Student: A tryptophan on a helix stands out at this site on our target, a STAS/SEC14 domain-containing protein.

The target reads: MGIPEFDESEWPILRVIFDVSLTPEEVDEYLARCAEMLARRERMALLIDARKAEIPDAKTRARFVDFFETQRPRTRRYIAGMAVVLQTAMGRGVVTAITWIESPTFPVKSFEHASEARMWLKDLLGAH

The starting nanobody, numbered sequentially rather than by an antibody scheme, reads: QVQLVESGGGLVQAGGSLRLSCAASGSTSNIIAMGWYRQAPGKERELVAAILDDGGTKYADSVKGRFTISRDNAKNTVYLQMNSLKPEDTAVYYCNFLKVLEGGGYVDVDDYWGKGTPVTVSS

Predicted structure:
């Protein structure tokens, strides 16, 4: 499957499963789906499951950043945080560098394992 | 461990240009981002420009079109070309390098900062 899967089974944790690389058209479809989820106006946390993915190139990363900037009123209000699950240390480091440079309106953190990511997201959603 | 040495600051008239340089030495493997921050008196430090290891760049809105970040990977050096300088650009400019450190089952990112180079733009 080339288009990322949106798995709502753990709502308010929305799990987005990235497979290998996406075509530019598939990136468009992914971002349109993200916009639909934000339009629900429900507080959520994003679990980005990128264990099978490569780090997107600079152009694709810029498109993701531009999308979240364009949606800033909704992302600021409705996204409690984003956890990115990546297998490689270099990939996790790139995510960290991006967060320092772009200063997103919600917390972003990378993890090697999905279990750690879920625990962190639950804390952000205010389960205590 | 990484040591950063900045150069190129100073006093310049409004409308002028300066080129800042920041050279890294020491353990320079796994540097994934390089950038310039500035801090004016009484203000918080702010990002001016950054460049990732794949060439992606980011600029503060206040400097777009006037400043250009570039790098020389062979020299582990980042540059900031500052054109059309204005009095509001007056600040201490700091270079910043991000390095990936691996440990256990997780990654750390360590950042390194230069001592800062003052830039004063007079009217």
């Amino acid at each position: 499957m080339g288009i990322p899967e949106f798995d709502e089974s753990e709502w308010p944790i929305l799990r987005v499963i990235f497979d290998v690389s996406l075509t530019p058209e598939e990136v468009d479809e992914y971002l349109a789906r993200c916009a639909e989820m934000l339009a629900r106006r429900e507080r959520m946390a994003l679990l980005i499951d990128a264990r099978k993915a490569e780090i997107p190139d600079a152009k694709t990363r810029a498109r993701f950043v531009d999308f979240f900037e364009t949606q800033r009123p909704r992302t600021r209000r409705y996204i409690a945080g984003m956890a990115v699950v990546l297998q490689t240390a270099m990939g996790r480091g790139v995510v960290t560098a991006i967060t320092w440079i772009e200063s997103p309106t919600f917390p972003v953190k990378s993890f090697e394992h999905a279990s750690e990511a879920r625990m962190w997201l639950k804390d952000l959603l205010g389960a205590h | 461990q990484v040591q950063l040495v900045e150069s190129g600051g100073g006093l310049v008239q409004a409308g002028g240009s300066l080129r800042l340089s920041c050279a890294a030495s020491g353990s320079t493997s796994n540097i994934i981002a390089m950038g310039w921050y500035r801090q004016a008196p009484g203000k918080e430090r702010e990002l001016v420009a950054a460049i990732l290891d794949d060439g992606g760049t980011k600029y503060a809105d206040s400097v777009k079109g006037r400043f250009t970040i570039s790098r020389d990977n062979a020299k582990n050096t980042v540059y900031l070309q500052m054109n059309s300088l204005k009095p509001e650009d007056t600040a201490v400019y700091y270079c910043n390098f991000l390095k990936v450190l691996e440990g256990g089952g997780y990654v750390d990112v360590d950042d390194y900062w230069g001592k800062g180079t003052p830039v004063t733009v007079s009217s």

Tutor: Every structure and binding outcome here is computed, and none is measured.

Student: What is expected from the binder swaps D54->Y and K58->N in CDR2, with V100->W in CDR3?

Tutor: Likely impaired binding, so the start remains our baseline. Neither design settles into a reliable pose, so contacts cannot explain why.

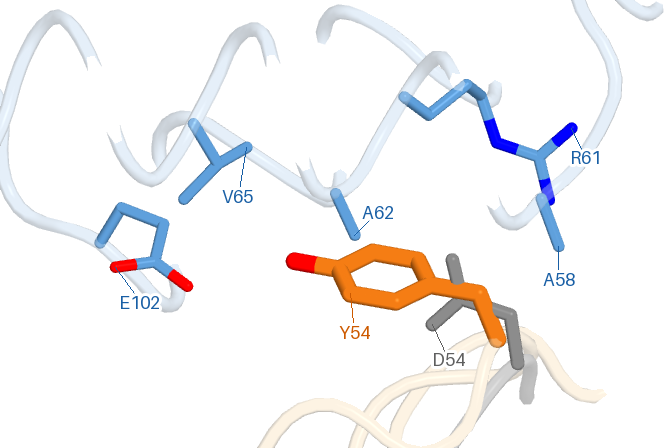
D54->Y near target R61 and E102, with the old binder laid onto the new pose, the old side chain gray, the new orange and target residues blue. The close-ups each come from a single predicted structure, whose polar contacts are dashed; some don't hold up in repeat predictions, and the text doesn't count them.

Student: Do I32->V in CDR1, G56->S in CDR2 and L98->K in CDR3 hold the target more firmly?

Tutor: Yes, more firmly, the prediction says. A credible pose emerges: binder V32 rests against target M90 and A97, S56 hydrogen-bonds to target R61, and K98 lies against the tryptophan, target W100. No single swap can take the credit, and all three enter the baseline.

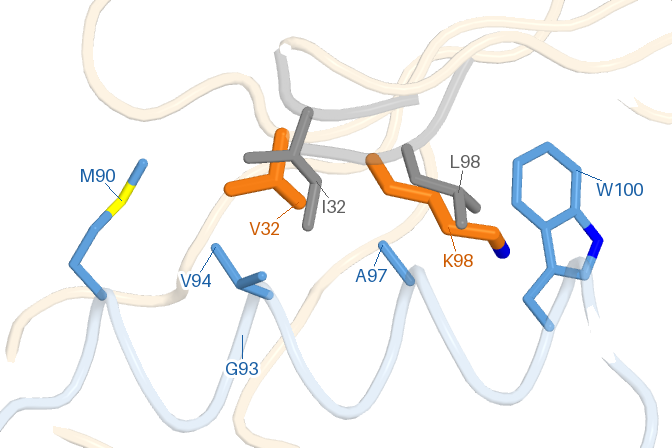
I32->V and L98->K with target M90, A97 and W100.

Student: Is N96->I in CDR3 a stronger binder, a weaker one, or no change?

Tutor: A far stronger predicted binder, and the new baseline. Asparagine only grazes target W100, whereas isoleucine packs against it. A nonpolar side chain probably suits the indole ring better, enough to outweigh a lost hydrogen bond between binder K58 and target S103.

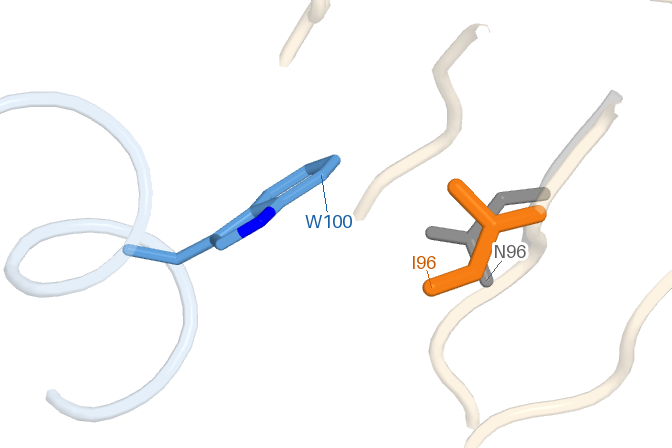
N96->I beside target W100.

Student: How should A33->G in CDR1 with L52->I in CDR2 compare?

Tutor: Likely improved, and both carry forward. Binder I52 keeps leucine's contacts with target A97, I98 and I101 and adds W100. Meanwhile, binder position 33 nearly loses touch with that tryptophan, and framework Y37 stops packing against it. Isoleucine's branching may fit better, but the swaps are not separated.

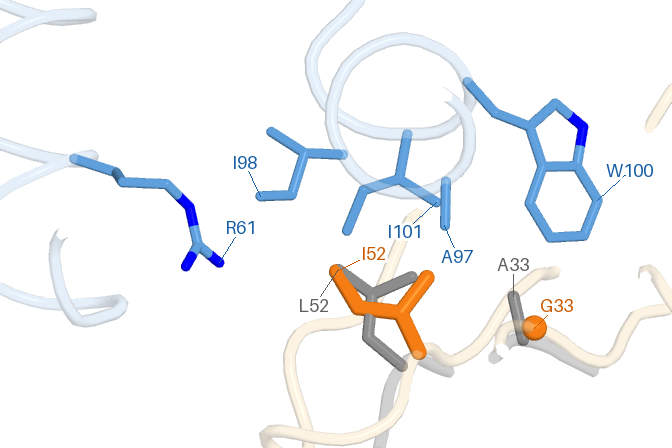
L52->I and A33->G with target A97, I98, W100 and I101.

Student: Would N30->W in CDR1 with I52->N tighten the hold?

Tutor: No, the modelled hold is far looser. Binder residue 30 touches target M90 either way. N52 hydrogen-bonds to the backbone of target A97 but gives up I98 and W100. The pose shifts: binder Y106 reaches target F111, while binder V32 loses target G93 and S56 loses target R61. A polar residue on that greasy patch is a plausible cause.

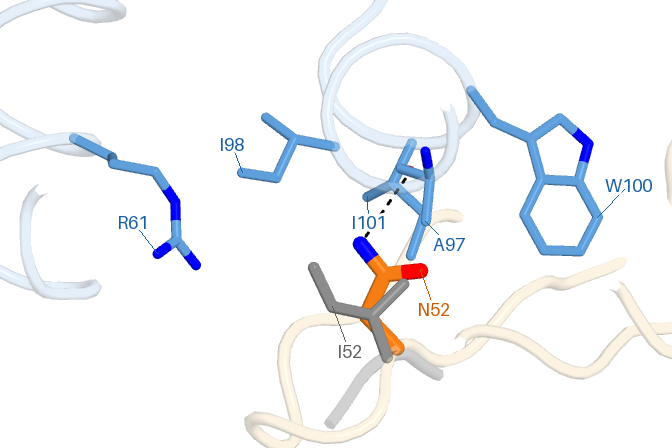
I52->N with target A97, I98, W100 and I101.

Student: Where does G35->E in CDR1 with D54->R fall: stronger, weaker or unchanged?

Tutor: Much weaker by prediction, with no dependable pose. In the baseline, binder D54 forms a salt bridge with target R61, and G35 just brushes target W100. Arginine could repel R61, and glutamate could crowd a charge against the ring.

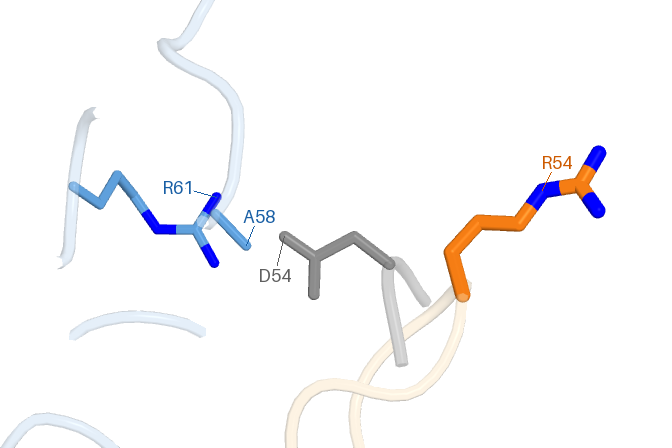
D54->R near target A58 and R61, with the variant laid onto the earlier pose.

Student: What is the forecast for V32->M?

Tutor: Likely impaired. The binder's valine covers target M90, G93 and A97; methionine keeps M90 but trades the other two for V94. Glycine and alanine leave a shallow spot on the helix, which a compact side chain may fill best.

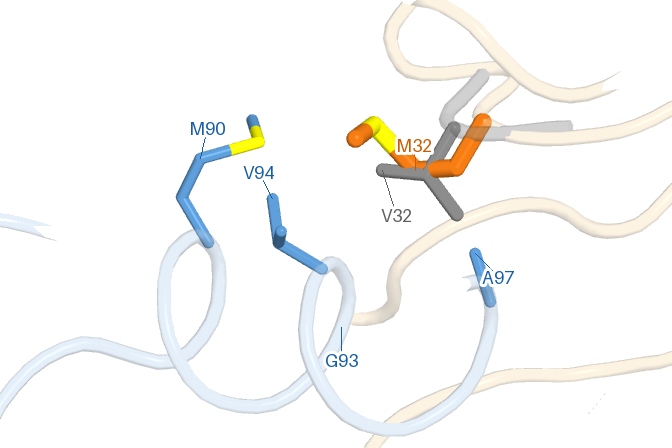
V32->M with target M90, G93, V94 and A97.

Student: Does D54->N leave the target more firmly bound?

Tutor: No, less firmly, as computed. The salt bridge to target R61 becomes a hydrogen bond. Asparagine is about the size of aspartate but neutral, which suggests that the charge itself matters.

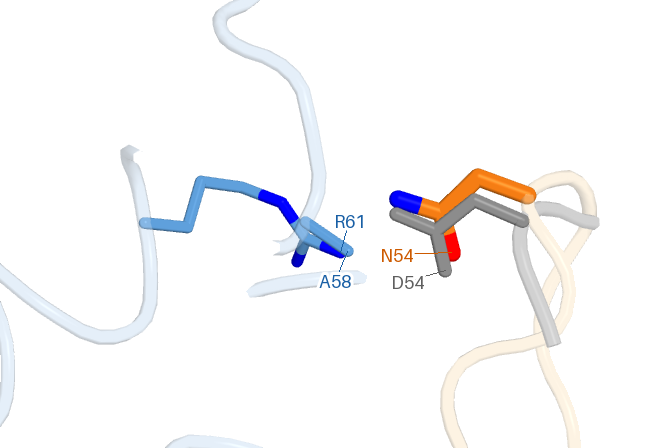
D54->N with target A58 and R61.

Student: How would you class V109->S in CDR3?

Tutor: As a weaker predicted binder. Valine sits against target G93 and T96, while serine scarcely reaches T96. Binder I52 also loses target W100. The small polar side chain seems to offer this helix too little packing surface.

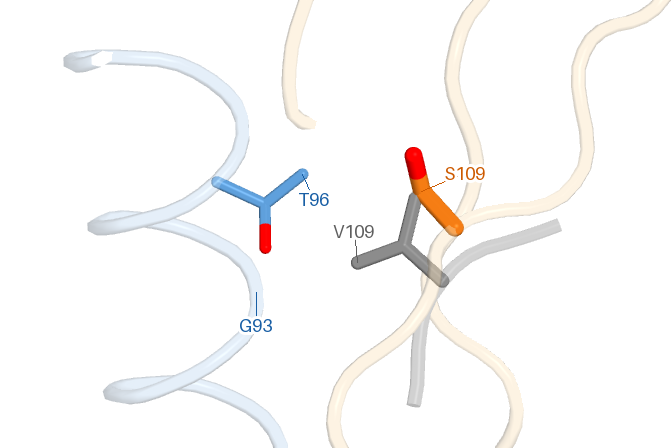
V109->S with target G93 and T96.

Student: What should we expect of V32->F?

Tutor: Likely severe impairment. Phenylalanine keeps target G93 and A97 but loses M90. Binder N30 and V100 also come away from M90, and S56 loses its bond to target R61. The bulky ring probably props the surfaces apart.

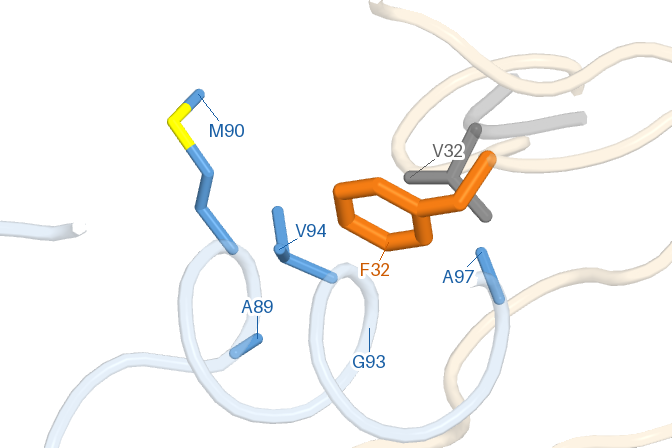
V32->F with target M90, G93 and A97.

Student: Is the grip firmer with A50->E in CDR2, plus I96->W and L101->W in CDR3?

Tutor: No, it is predicted to be far less firm, and the pose becomes uncertain. Baseline A50 and I96 both touch target W100, while binder L101 has no consistent partner. Charge or bulk beside the tryptophan may be responsible, though this variant cannot tell us which swap matters.

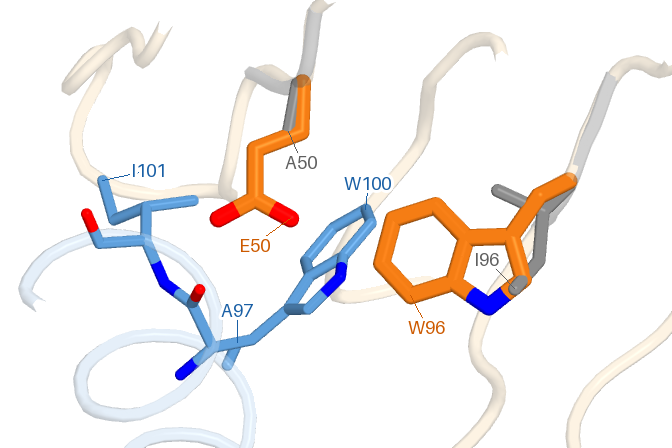
A50->E and I96->W near target A97, W100 and I101, with the variant laid onto the earlier pose.

Student: Stronger, weaker or unchanged for V32->E with I52->V?

Tutor: Far weaker in the prediction, without a trustworthy pose. Glutamate brings a charge to where binder V32 meets nonpolar target M90, G93 and A97, which is probably costly. Valine also shortens the binder side chain that spans target A97, I98, W100 and I101.

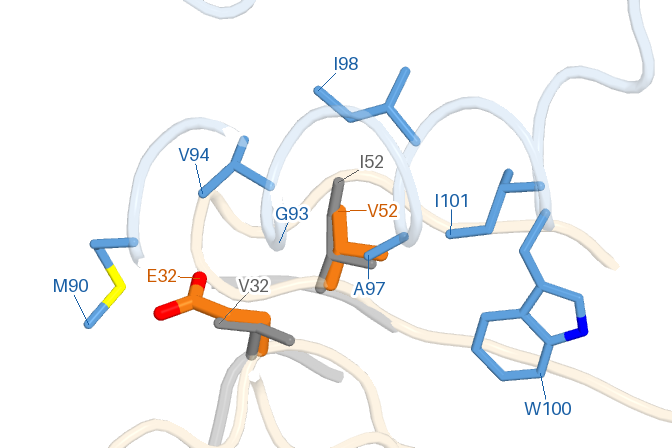
I52->V and V32->E with target M90, G93, A97 and W100.

Student: What is the outlook for D54->S with L101->I?

Tutor: Likely impaired relative to the baseline. Serine hydrogen-bonds to target R61 in place of the salt bridge, and binder residue 101, previously without a steady contact, merely skims target A89. As with D54->N, the missing charge is a reasonable suspect.

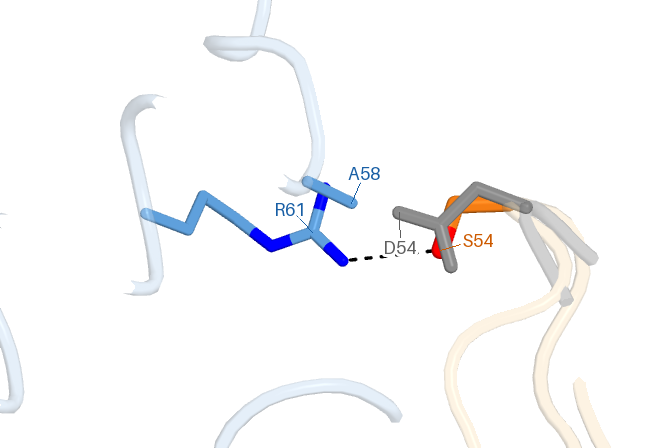
D54->S with target A58 and R61.

Student: Do S56->R, K58->L and V109->T bind the target more tightly?

Tutor: No, less tightly, as modelled. Binder R56 exchanges the hydrogen bond to target R61 for contact with A62 and a salt bridge to E102. L58 keeps target I101 but lacks the bond to S103, which K58 has regained in this baseline. T109 retains target G93 and T96. Binder D53, D54 and D108 even gain contacts with target R61, A58 and S110, respectively, so the contacts do not readily explain the decline.

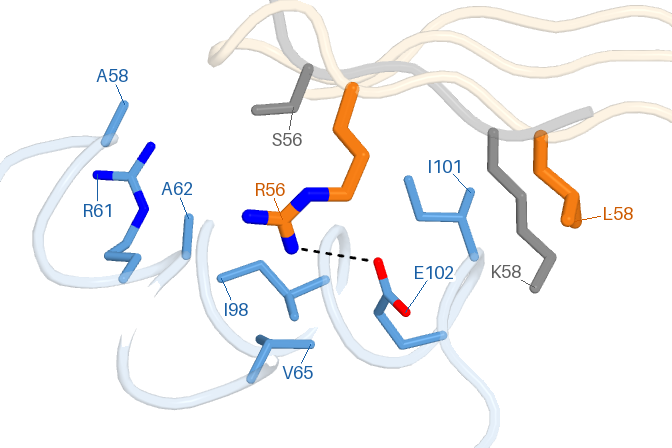
S56->R and K58->L with target R61, A62, I101 and E102.

Student: Which bin suits K58->M with V100->R?

Tutor: Much weaker expected binding, with no convincing pose. Baseline K58 touches target I101 and hydrogen-bonds to S103, a bond methionine cannot donate. Binder V100 nestles against target A89 and M90, where a long, charged arginine may fit poorly. Either swap could contribute.

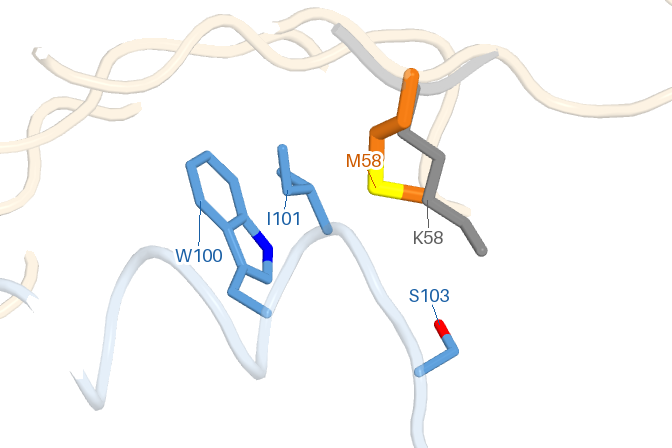
K58->M near target W100, I101 and S103, with the variant laid onto the earlier pose.

Student: Which design comes out best overall?

Tutor: The one carrying I32->V, A33->G, L52->I, G56->S, N96->I and L98->K. It is predicted to bind far better than the start, with moderate confidence in its interface.

Its sequence is: QVQLVESGGGLVQAGGSLRLSCAASGSTSNIVGMGWYRQAPGKERELVAAIIDDGSTKYADSVKGRFTISRDNAKNTVYLQMNSLKPEDTAVYYCIFKKVLEGGGYVDVDDYWGKGTPVTVSS

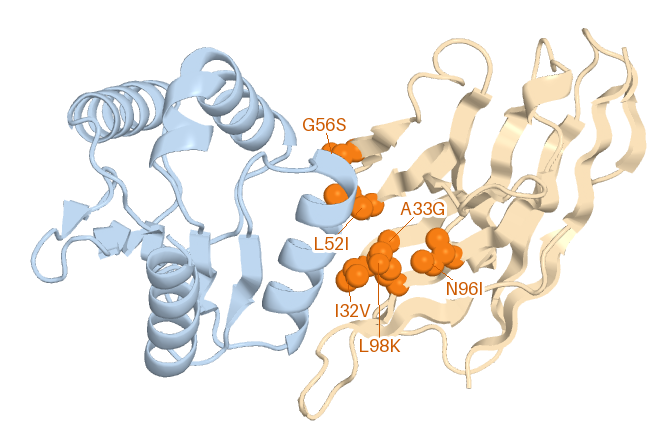
The final complex, with the target pale blue, the binder pale orange and side chains that differ from the start as orange spheres.

Student: So what does this target want from a binder?

Tutor: The predictions favor a snug, largely nonpolar surround for target W100, made by binder L47, A50, I52, I96 and probably the hydrocarbon stretch of K98, with a hydrogen bond from Y37. Isoleucine at 96 is the one gain traced to a single swap.

Along the target helix from A89 to A97, they favor compact hydrophobic side chains: the binder's valines at 32, 100 and 109. Around that core, they favor a negative charge at binder 54 facing target R61. Binder S56 also bonds to R61, K58 to target S103 and D108 to target R92, though none of those three is tested alone.

They disfavor longer or bulkier residues at binder 32, serine at 109 and a neutral residue at 54. On the less direct evidence of combined swaps, they also argue against a polar residue at 52, arginine at 54, tryptophan at 96 and new charges at 32, 35, 50 or 100.